The starting design was an antibody Fv modelled against the UPF0251 protein Swol_2090 from Syntrophomonas wolfei subsp. wolfei, its loops resting across a surface of helix, strand and loop. All structures and outcomes described here were computed rather than measured, so real binding may differ.

Target sequence: MAREPRCRRVEYMPRVECFKPAGIPLSRLEEVQIKVEELEAIRLKDYLRLEQEDCARRMQVSRPTFQRILVEARAKIAYALSSGRAIRIEGGNYCMGAGYCRRRQREIREGEPCDFKGIAIRTESDATDN

Starting design: VH: QVQLQESGPGLVKPSETLSLTCTVSGFDDDFYFLHWVRQAPGKGLEWLGVIHSNGVTHYNTPFTSRLTISVDTSKNQFSLKLSSVTAADTAVYYCARSARNAFAHWGQGTLVTVSS VL: EIVLTQSPDFQSVTPKEKVTITCRASQSVGSNLHWYQQKPDQSPKLLIKHASKLESGIPSRFSGSGSGTDFTLTINSLEAEDAATYYCQQTYFPPYTFGQGTKLEIK

Here is the predicted structure of the unmutated complex.
């Protein structure tokens, strides 16, 4: 295929890259890959409960493209959880969005690219809850 | 050293059930994923399905109505049953253990011939 | 289902030469692509896991590369014992599938 996949906007880079069954070494598990944009689709639709059109807008994809990403993500998560596999979050075709860098909103408006250093990537709950 | 060994009848009549056992030895008794793969004479490898040691299975689509994979963790034994066999099911059958998705350990394989 | 297409189907090669075998997936499989060697009347043997990671005990003349849809197995300096059939396999999502195989013979 010569056609490149469209870049999908992702608001947050995941800090946790692997989820696994407790008590089983990762070396003895199979893994299911969840792409970064697939996790974003799950976050927007299933965690934040946004309408599908709003999810697609946030990711800067068409509504049919968003639905395709979401269906694949749900299938992979269900497969991993139901069959005792680890989930590894990696890869994908995505862009870190500039529109949700609140601390750098002024710099984006003035043409400077947003980085996500101003967005809290790790909260106390993310760091201390296991 | 991990060892897998397939066993079962080498000859099965058409329309009957092919039944094989894979015995796992030579490593921790906590193995988690075992696969069945077959290879018809002169042909490539065909994945049949997988079983987790807790009994959860996933079968390749053409086999969902005929294939049963089961486990007896107390004996480190896995079983394959394929019902309603035809000549097309003649193959060498392998069991294999996966770790991080790669099939690092394979049995020697056992030829099953379906013939009237 | 994810189809894996290997190229070539067959290759007759001279010892000490570099050999490349390709595997193309019908959709992205990330790095969940593995390579196996199978000699006549033997079970498959894992060579390369996760596209590029050499399995313990495999000679360093074997290497793998690629990600997504296009993958390559390379044998840097072919030895006589490398005559075999080679298979790629994806384990990205079930059903797990193998390529059709590439048979290498020694001239």
């Amino acid at each position: 295929m010569a056609r490149e996949p469209r870049c999908r906007r992702v608001e947050y880079m995941p800090r946790v890259e692997c989820f696994k069954p407790a008590g089983i070494p990762l070396s003895r598990l199979e893994e299911v890959q969840i792409k970064v944009e697939e996790l974003e689709a799950i976050r927007l639709k299933d965690y934040l409960r946004l309408e599908q059109e709003d999810c697609a807008r946030r990711m800067q994809v068409s509504r049919p493209t968003f639905q395709r990403i979401l269906v694949e993500a749900r299938a992979k998560i269900a497969y991993a959880l139901s069959s005792g596999r680890a989930i590894r979050i990696e890869g994908g075709n995505y862009c870190m969005g500039a529109g949700y860098c609140r601390r750098r909103q002024r710099e984006i408006r003035e043409g400077e690219p947003c980085d996500f250093k101003g967005i809290a990537i790790r909260t106390e709950s993310d760091a201390t809850d296991n | 050293q991990v060892q897998l060994q397939e066993s079962g009848p080498g000859l099965v009549k058409p329309s009957e059930t092919l039944s094989l056992t894979c015995t796992v030895s030579g490593f921790d008794d906590d193995f988690y994923f075992l696969h069945w793969v077959r290879q018809a004479p002169g042909k490539g490898l065909e994945w049949l399905g997988v079983i987790h040691s807790n009994g959860v299975t996933h079968y390749n689509t053409p086999f969902t109505s005929r294939l049963t994979i089961s486990v007896d963790t107390s004996k480190n034994q896995f079983s394959l049953k394929l019902s309603s066999v035809t000549a097309a099911d003649t193959a060498v059958y392998y069991c294999a253990r996966s770790a991080r998705n790669a099939f690092a350990h394979w049995g020697q394989g056992t030829l099953v011939t379906v013939s009237s | 289902e994810i189809v894996l297409t290997q190229s070539p189907d067959f290759q007759s090669v001279t010892p000490k030469e570099k050999v490349t075998i390709t595997c193309r997936a019908s959709q992205s499989v990330g790095s969940n692509l593995h390579w196996y060697q199978q000699k006549p009347d033997q079970s498959p043997k894992l060579l390369i896991k996760h596209a590029s990671k050499l399995e313990s005990g495999i000679p360093s003349r074997f290497s793998g590369s690629g990600s997504g849809t296009d993958f390559t197995l390379t044998i840097n300096s072919l030895e006589a014992e490398d005559a075999a059939t080679y298979y790629c396999q994806q384990t990205y999502f079930p059903p797990y599938t193998f390529g059709q195989g590439t048979k290498l013979e020694i001239k």

HC and LC mark residues of the antibody's heavy and light chains, numbered sequentially along each chain. Residues without either label belong to the target.

HC His35, HC Ser98 and LC Tyr96 hydrogen-bonded to target Glu30, while HC Phe33 and HC Asn101 lay against it. Next to them, HC Arg100 paired its backbone with that of target Leu29. LC Tyr92, LC Phe93 and LC Pro94 covered the target helix bearing Ala75, Lys76 and Tyr79.

## Mutant 1: LC Phe93

The first mutant had tryptophan in place of LC Phe93, which rested on target Ala75, Lys76 and Tyr79. The bottom line on this swap was improved predicted binding over the starting design.

Tryptophan met the same residues. Its larger ring system probably covered the helix more fully, where an alanine, the hydrocarbon stem of a lysine and a tyrosine ring offered a largely nonpolar surface. This mutant became the reference, the best design so far and the base for further swaps.

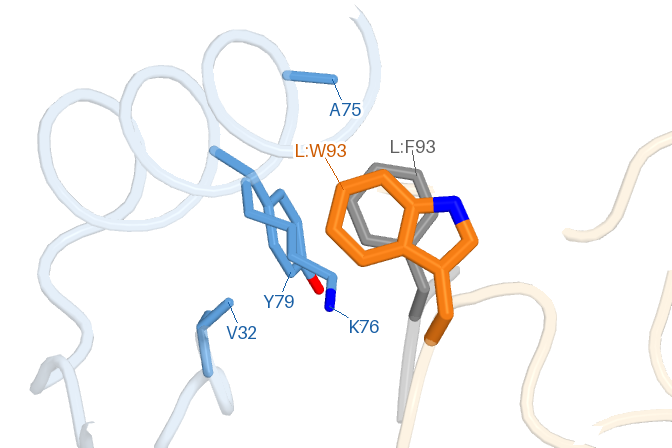
Tryptophan (orange) in place of LC Phe93 (gray), with target Val32, Ala75, Lys76 and Tyr79 in blue. In every panel, a dashed line is a polar contact in that particular model; a bond that most other predictions lack is treated as absent in the text.

## Mutant 2: HC Ala99

Tyrosine went in place of HC Ala99, which only grazed target Ser27 and Leu29. Predicted affinity for the target after the swap was essentially unchanged.

The tyrosine leaned on target Arg28, and HC Asn101 gained contact with target Glu31. Touching a flexible arginine may have been worth little, since holding a mobile side chain still has its own cost. The swap was not kept.

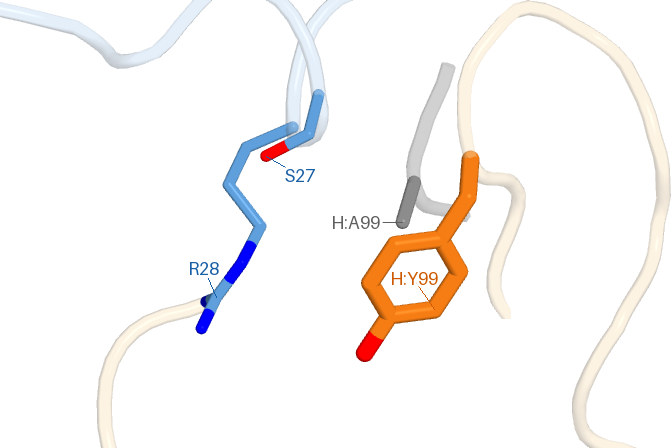
Tyrosine in place of HC Ala99, with target Ser27 and Arg28.

## Mutant 3: LC Val29

This mutant carried glutamine in place of LC Val29, a residue just brushing target Gln33. For this variant, the modelled interface bound about as well as the reference.

Glutamine stayed on the fringe of Gln33, which likely left its amide little to do. Elsewhere, LC Ser28 gained a hydrogen bond to target Asp129, and HC Arg97 no longer sat near the like charge of target Arg28, without net benefit. The reference stood.

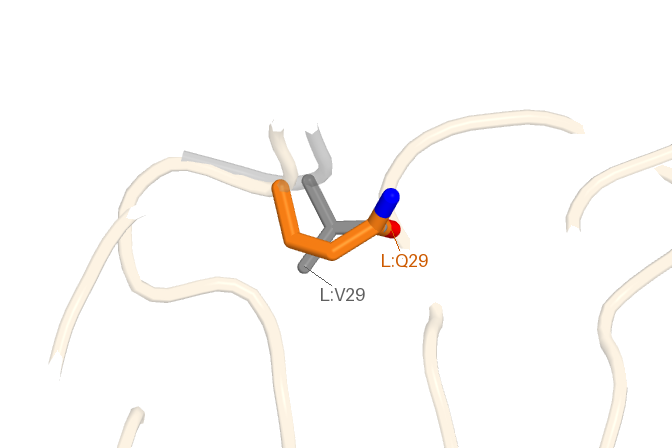
Glutamine in place of LC Val29, with no target residue near enough to be drawn.

## Mutant 4: HC Ala99, LC Tyr92 and LC Tyr96

Leucine went in place of HC Ala99, asparagine in place of LC Tyr92 and tryptophan in place of LC Tyr96. The alanine had skimmed target Ser27 and Leu29. LC Tyr92 had lain against target Gln33 and Lys76, hydrogen-bonding to the lysine, and LC Tyr96 had hydrogen-bonded to target Glu30 and Tyr79. On this prediction, the swaps would make binding weaker.

Leucine reached Arg28, but asparagine kept only a faint touch on Gln33. Tryptophan rested on Tyr79 without the old hydrogen bonds, and HC Val56 left target Ser83. Losing the tyrosines' contacts was a plausible cause, though no swap was isolated. None was kept.

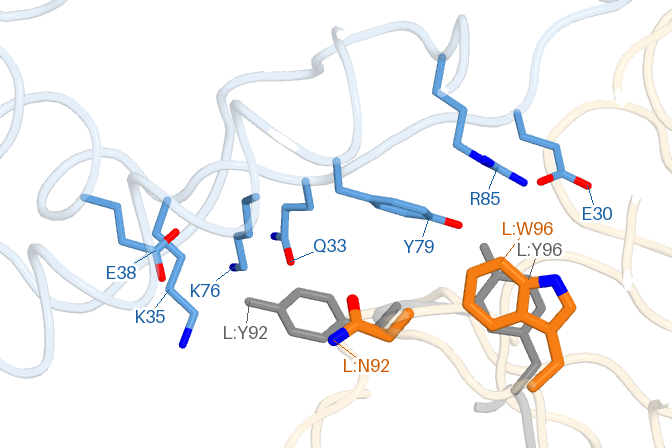
Tryptophan in place of LC Tyr96 and asparagine in place of LC Tyr92, with target residues including Glu30, Gln33, Lys76 and Tyr79.

## Mutant 5: HC Phe33

Asparagine was put in place of HC Phe33, whose ring sat against target Leu29, Glu30 and Arg85. The bottom line was far poorer predicted binding.

The antibody could no longer be placed reliably on the target, so no new contacts could be read. A small polar side chain presumably failed to fill the space the ring had occupied. The reference kept its phenylalanine.

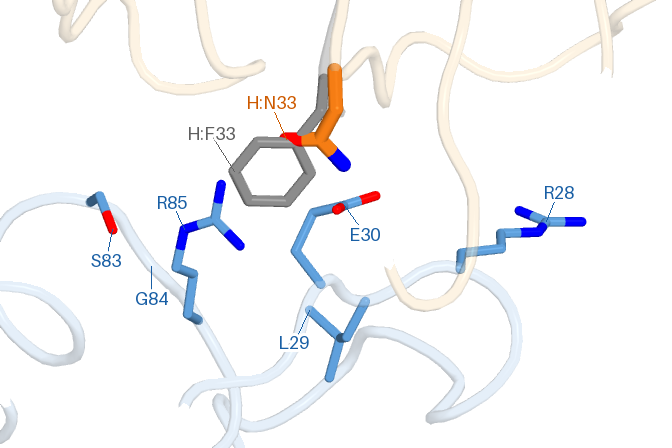
Asparagine in place of HC Phe33, with target residues including Leu29, Glu30 and Arg85.

## Mutant 6: HC His52

Next came asparagine in place of HC His52, which made only glancing contact with target Ser83 and Gly84. Computed affinity for the target after this swap was improved.

The asparagine hydrogen-bonded to the backbone of Ser83, and HC Phe31 settled onto target Leu29 and Gly84. The compact amide seemed to suit the backbone here better than the histidine ring, and may have let the neighbouring loop sit closer. This mutant became the reference, carrying both HC Asn52 and LC Trp93.

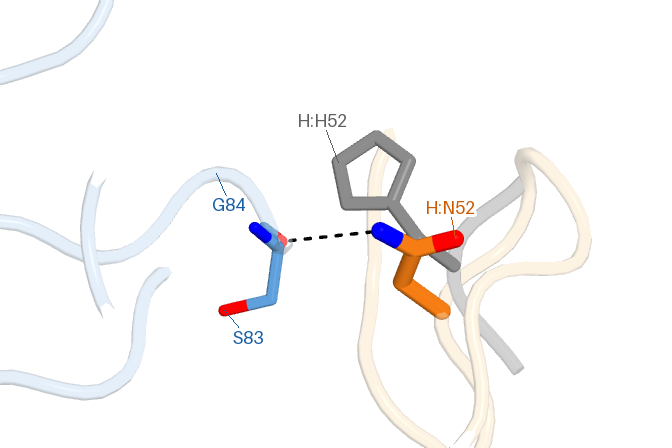
Asparagine in place of HC His52, with target Ser83 and Gly84.

## Mutant 7: HC Val56

Asparagine went in place of HC Val56, which rested against target Ser83. For this variant, the interface was predicted to bind much as before.

The new side chain kept that contact and added a hydrogen bond to the backbone of target Ser82. Polar groups give up bonds to water when they pair, and here the exchange may simply have broken even. Valine stayed.

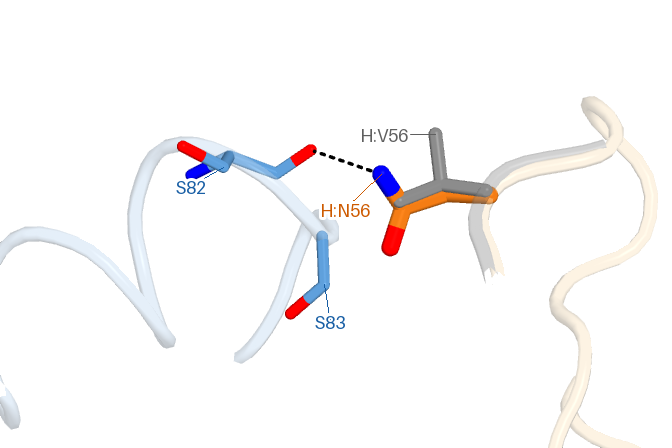
Asparagine in place of HC Val56, with target Ser82 and Ser83.

## Mutant 8: HC Tyr32

This mutant had glutamate in place of HC Tyr32. The tyrosine had touched target Ile24 and Arg28 in the starting design but had no consistent target contact in the current reference. On this prediction, the swap would weaken binding.

Glutamate scarcely reached Arg28 and formed no salt bridge, while HC Phe31 lost its hold on target Leu29 and Gly84. The tyrosine may therefore have supported the loop that presented HC Phe31. The swap was dropped.

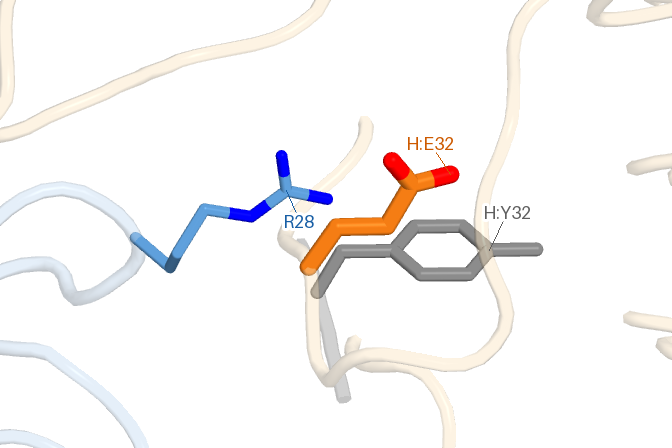
Glutamate in place of HC Tyr32, with target Arg28.

## Mutant 9: HC Ser98

Arginine was put in place of HC Ser98, which sat against target Glu30 and hydrogen-bonded to it. The bottom line on arginine was poorer modelled binding.

It formed a salt bridge with Glu30, and HC Arg100 and LC Lys53 gained others with target Asp129. However, the backbone bond between HC Arg100 and target Leu29 disappeared, as did the contacts of HC Asn101 with Glu30 and HC Phe31 with Gly84. The long side chain probably disturbed a close fit that charge pairing could not make up for. Serine was retained.

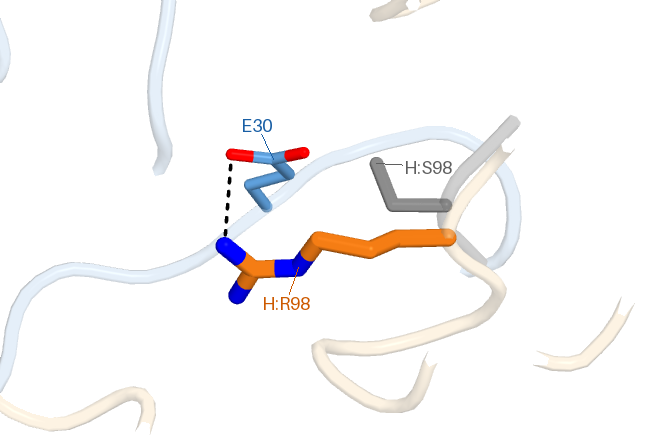
Arginine in place of HC Ser98, with target Glu30.

## Mutant 10: HC Leu34, HC Ala99 and LC Val29

This mutant combined valine in place of HC Leu34, tyrosine in place of HC Ala99 and isoleucine in place of LC Val29. In the reference, the alanine lightly touched target Ser27 and Leu29, and the others had no lasting target contact. Expected affinity after these swaps was slightly improved.

HC Val34 made no stable contact, HC Tyr99 only skimmed Ser27 and Leu29, and LC Ile29 brushed target Gln33. These contacts did not explain the gain. The tyrosine alone had been neutral in an earlier reference, and no single swap could be credited. All three passed into the new reference.

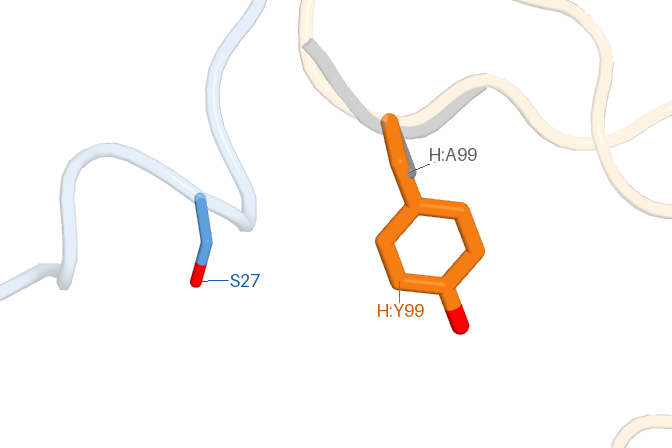
Tyrosine in place of HC Ala99, with target Ser27.

## Mutant 11: HC Arg100

Valine went in place of HC Arg100. Besides its backbone bond with target Leu29, the arginine touched Ser27, formed a salt bridge with Glu31 and lay near the like charge of Arg88. For the valine variant, the computed interface bound about the same.

Valine lay against Ser27 and Glu31 and preserved the backbone bond. Losing the salt bridge may have been offset by relief from Arg88, or the backbone may have mattered more than the side chain. Elsewhere, HC Asp28 paired with target Arg28, HC Arg97 came near that same positive charge, and LC Ser28 hydrogen-bonded to target Glu110. The reference kept arginine.

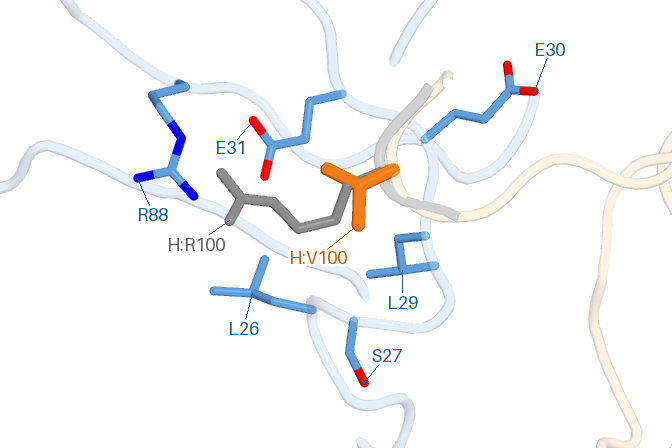
Valine in place of HC Arg100, with target residues including Ser27, Leu29, Glu31 and Arg88.

## Mutant 12: LC Trp93

Phenylalanine in place of LC Trp93 restored the starting residue where tryptophan covered target Ala75, Lys76 and Tyr79. On this prediction, the reversal would make binding weaker.

The smaller ring touched the same residues, but heavy-chain contacts shifted. HC Tyr99 and HC Arg100 gained hydrogen bonds to the target backbone around Ser27, while HC His35 lost its bond to Glu30, HC Phe31 came off Leu29 and HC Asp29 stopped resting on Arg28. Together with the first mutant, this suggested that the larger ring helped seat the antibody. Tryptophan stayed.

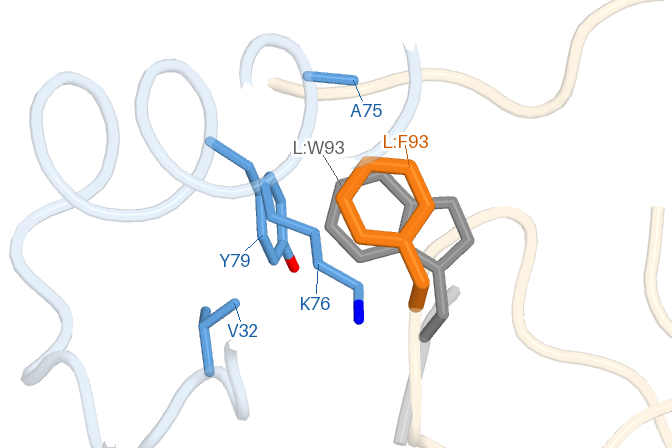
Phenylalanine in place of LC Trp93, with target Val32, Ala75, Lys76 and Tyr79.

## Mutant 13: HC His35, HC His58 and HC Asn101

Arginine went in place of HC His35, tryptophan in place of HC His58 and isoleucine in place of HC Asn101. HC His35 had hydrogen-bonded to target Glu30, HC His58 had leaned on target Tyr79, and the asparagine had touched Glu30 while bonding to the backbone of Glu31. The bottom line on this set was far poorer predicted binding.

No trustworthy arrangement of the complex emerged. Crowding and lost hydrogen bonds around Glu30 were possible causes, but the bulky tryptophan could also have contributed. The reference was unchanged.

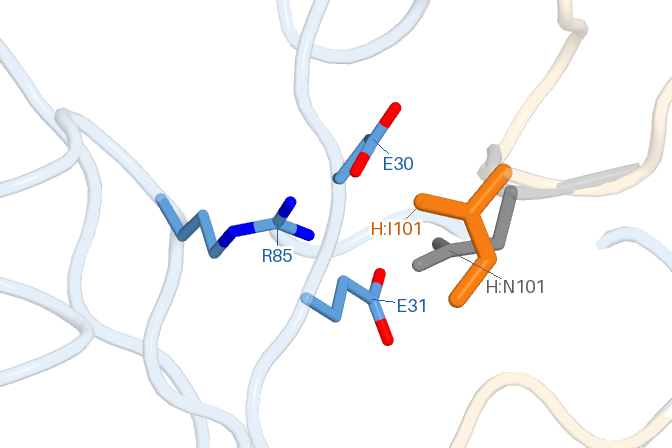
Isoleucine in place of HC Asn101, with the old binder laid onto the new pose beside target Glu30, Glu31 and Arg85.

## Mutant 14: HC Phe31, HC Phe33 and HC His35

This mutant had tyrosine in place of HC Phe31, histidine in place of HC Phe33 and tyrosine in place of HC His35. HC Phe31 had nestled against target Ile24, Leu29 and Gly84, HC Phe33 had lain on Glu30 and Arg85, and HC His35 had hydrogen-bonded to Glu30. Predicted affinity after the swaps was greatly reduced.

Each new residue kept the old partners and added hydrogen bonding: HC Tyr31 to the backbones of Ser83 and Gly84, HC His33 to the backbone of Ser83, and HC Tyr35 to Arg85. Despite some other gains, HC His58 left target Tyr79, HC Ser98 no longer pressed against Glu30, and HC Arg100 lost its backbone bond with Leu29. Extra bulk and buried polar groups may have cost more than the new bonds returned. None of the swaps was kept.

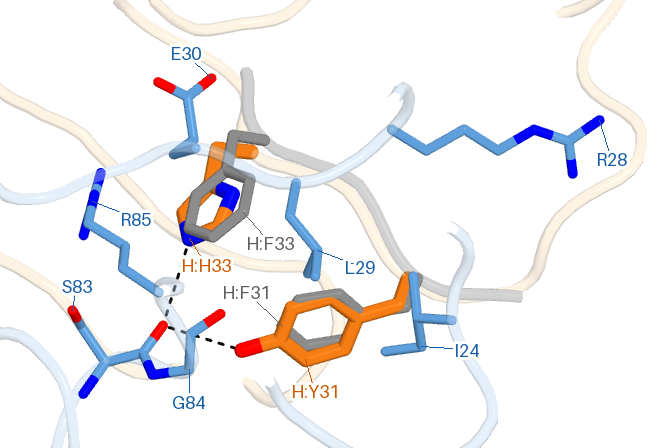
Tyrosine in place of HC Phe31 and histidine in place of HC Phe33, with target residues including Ile24, Leu29, Glu30, Ser83, Gly84 and Arg85.

## Mutant 15: HC Phe33

Histidine in place of HC Phe33 was then tried alone, where the phenyl ring met target Glu30 and Arg85. For this variant, the modelled interface bound worse.

Histidine kept those contacts and bonded to the backbone of target Ser83. At target Arg28, contact with HC Tyr99 replaced that with HC Asp29, and the like-charged HC Arg97 drew near. Since histidine fared less badly than asparagine had, this position seemed to prefer a ring, ideally a nonpolar one. The loss was also smaller than in the preceding mutant, suggesting that its other swaps had added harm. Phenylalanine stayed.

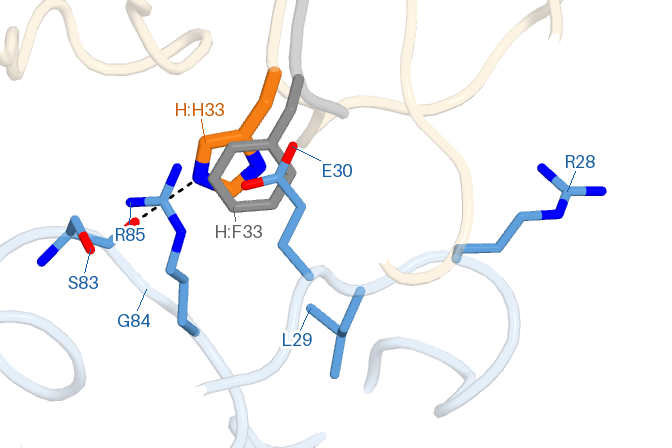
Histidine in place of HC Phe33, with target residues including Glu30, Ser83 and Arg85.

## What the predictions favored

The best design was mutant 10, with a confidently modelled interface and far better predicted binding than the start. It carried valine in place of HC Leu34, asparagine in place of HC His52, tyrosine in place of HC Ala99, isoleucine in place of LC Val29 and tryptophan in place of LC Phe93.

Final design: VH: QVQLQESGPGLVKPSETLSLTCTVSGFDDDFYFVHWVRQAPGKGLEWLGVINSNGVTHYNTPFTSRLTISVDTSKNQFSLKLSSVTAADTAVYYCARSYRNAFAHWGQGTLVTVSS VL: EIVLTQSPDFQSVTPKEKVTITCRASQSIGSNLHWYQQKPDQSPKLLIKHASKLESGIPSRFSGSGSGTDFTLTINSLEAEDAATYYCQQTYWPPYTFGQGTKLEIK

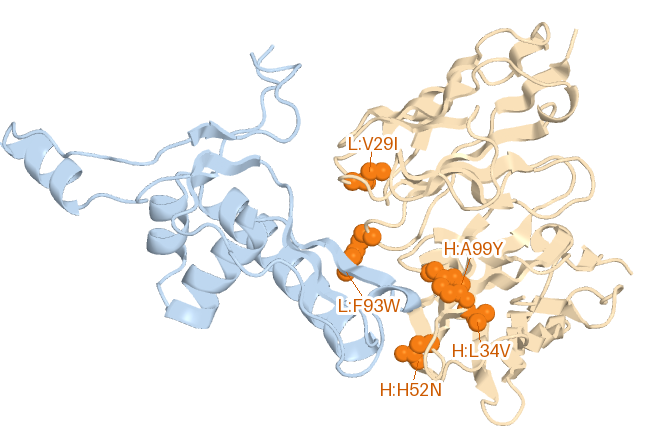
The whole final complex, with the target pale blue, the antibody pale orange and the side chains that differ from the start as orange spheres.

The predictions favored a large aromatic side chain at LC position 93 against target Ala75, Lys76 and Tyr79, a nonpolar ring at HC position 33 against target Glu30 and Arg85, and a compact amide at HC position 52 for the backbone of target Ser83. Around Glu30 they favored modestly sized hydrogen-bonding residues, most clearly HC Ser98. HC His35 and HC Asn101 also seemed worth keeping, as did the rings of HC Phe31, LC Tyr92 and LC Tyr96, though these were changed only in combination.

HC positions 56, 99 and 100 and LC position 29 tolerated the single swaps tried, but both mutants seen to lose the backbone bond from HC position 100 to target Leu29 fared worse. The predictions argued against crowding Glu30, making HC position 33 polar, or trading the ring of HC Tyr32 for an acid. An added hydrogen bond or salt bridge was not enough when the surrounding fit suffered.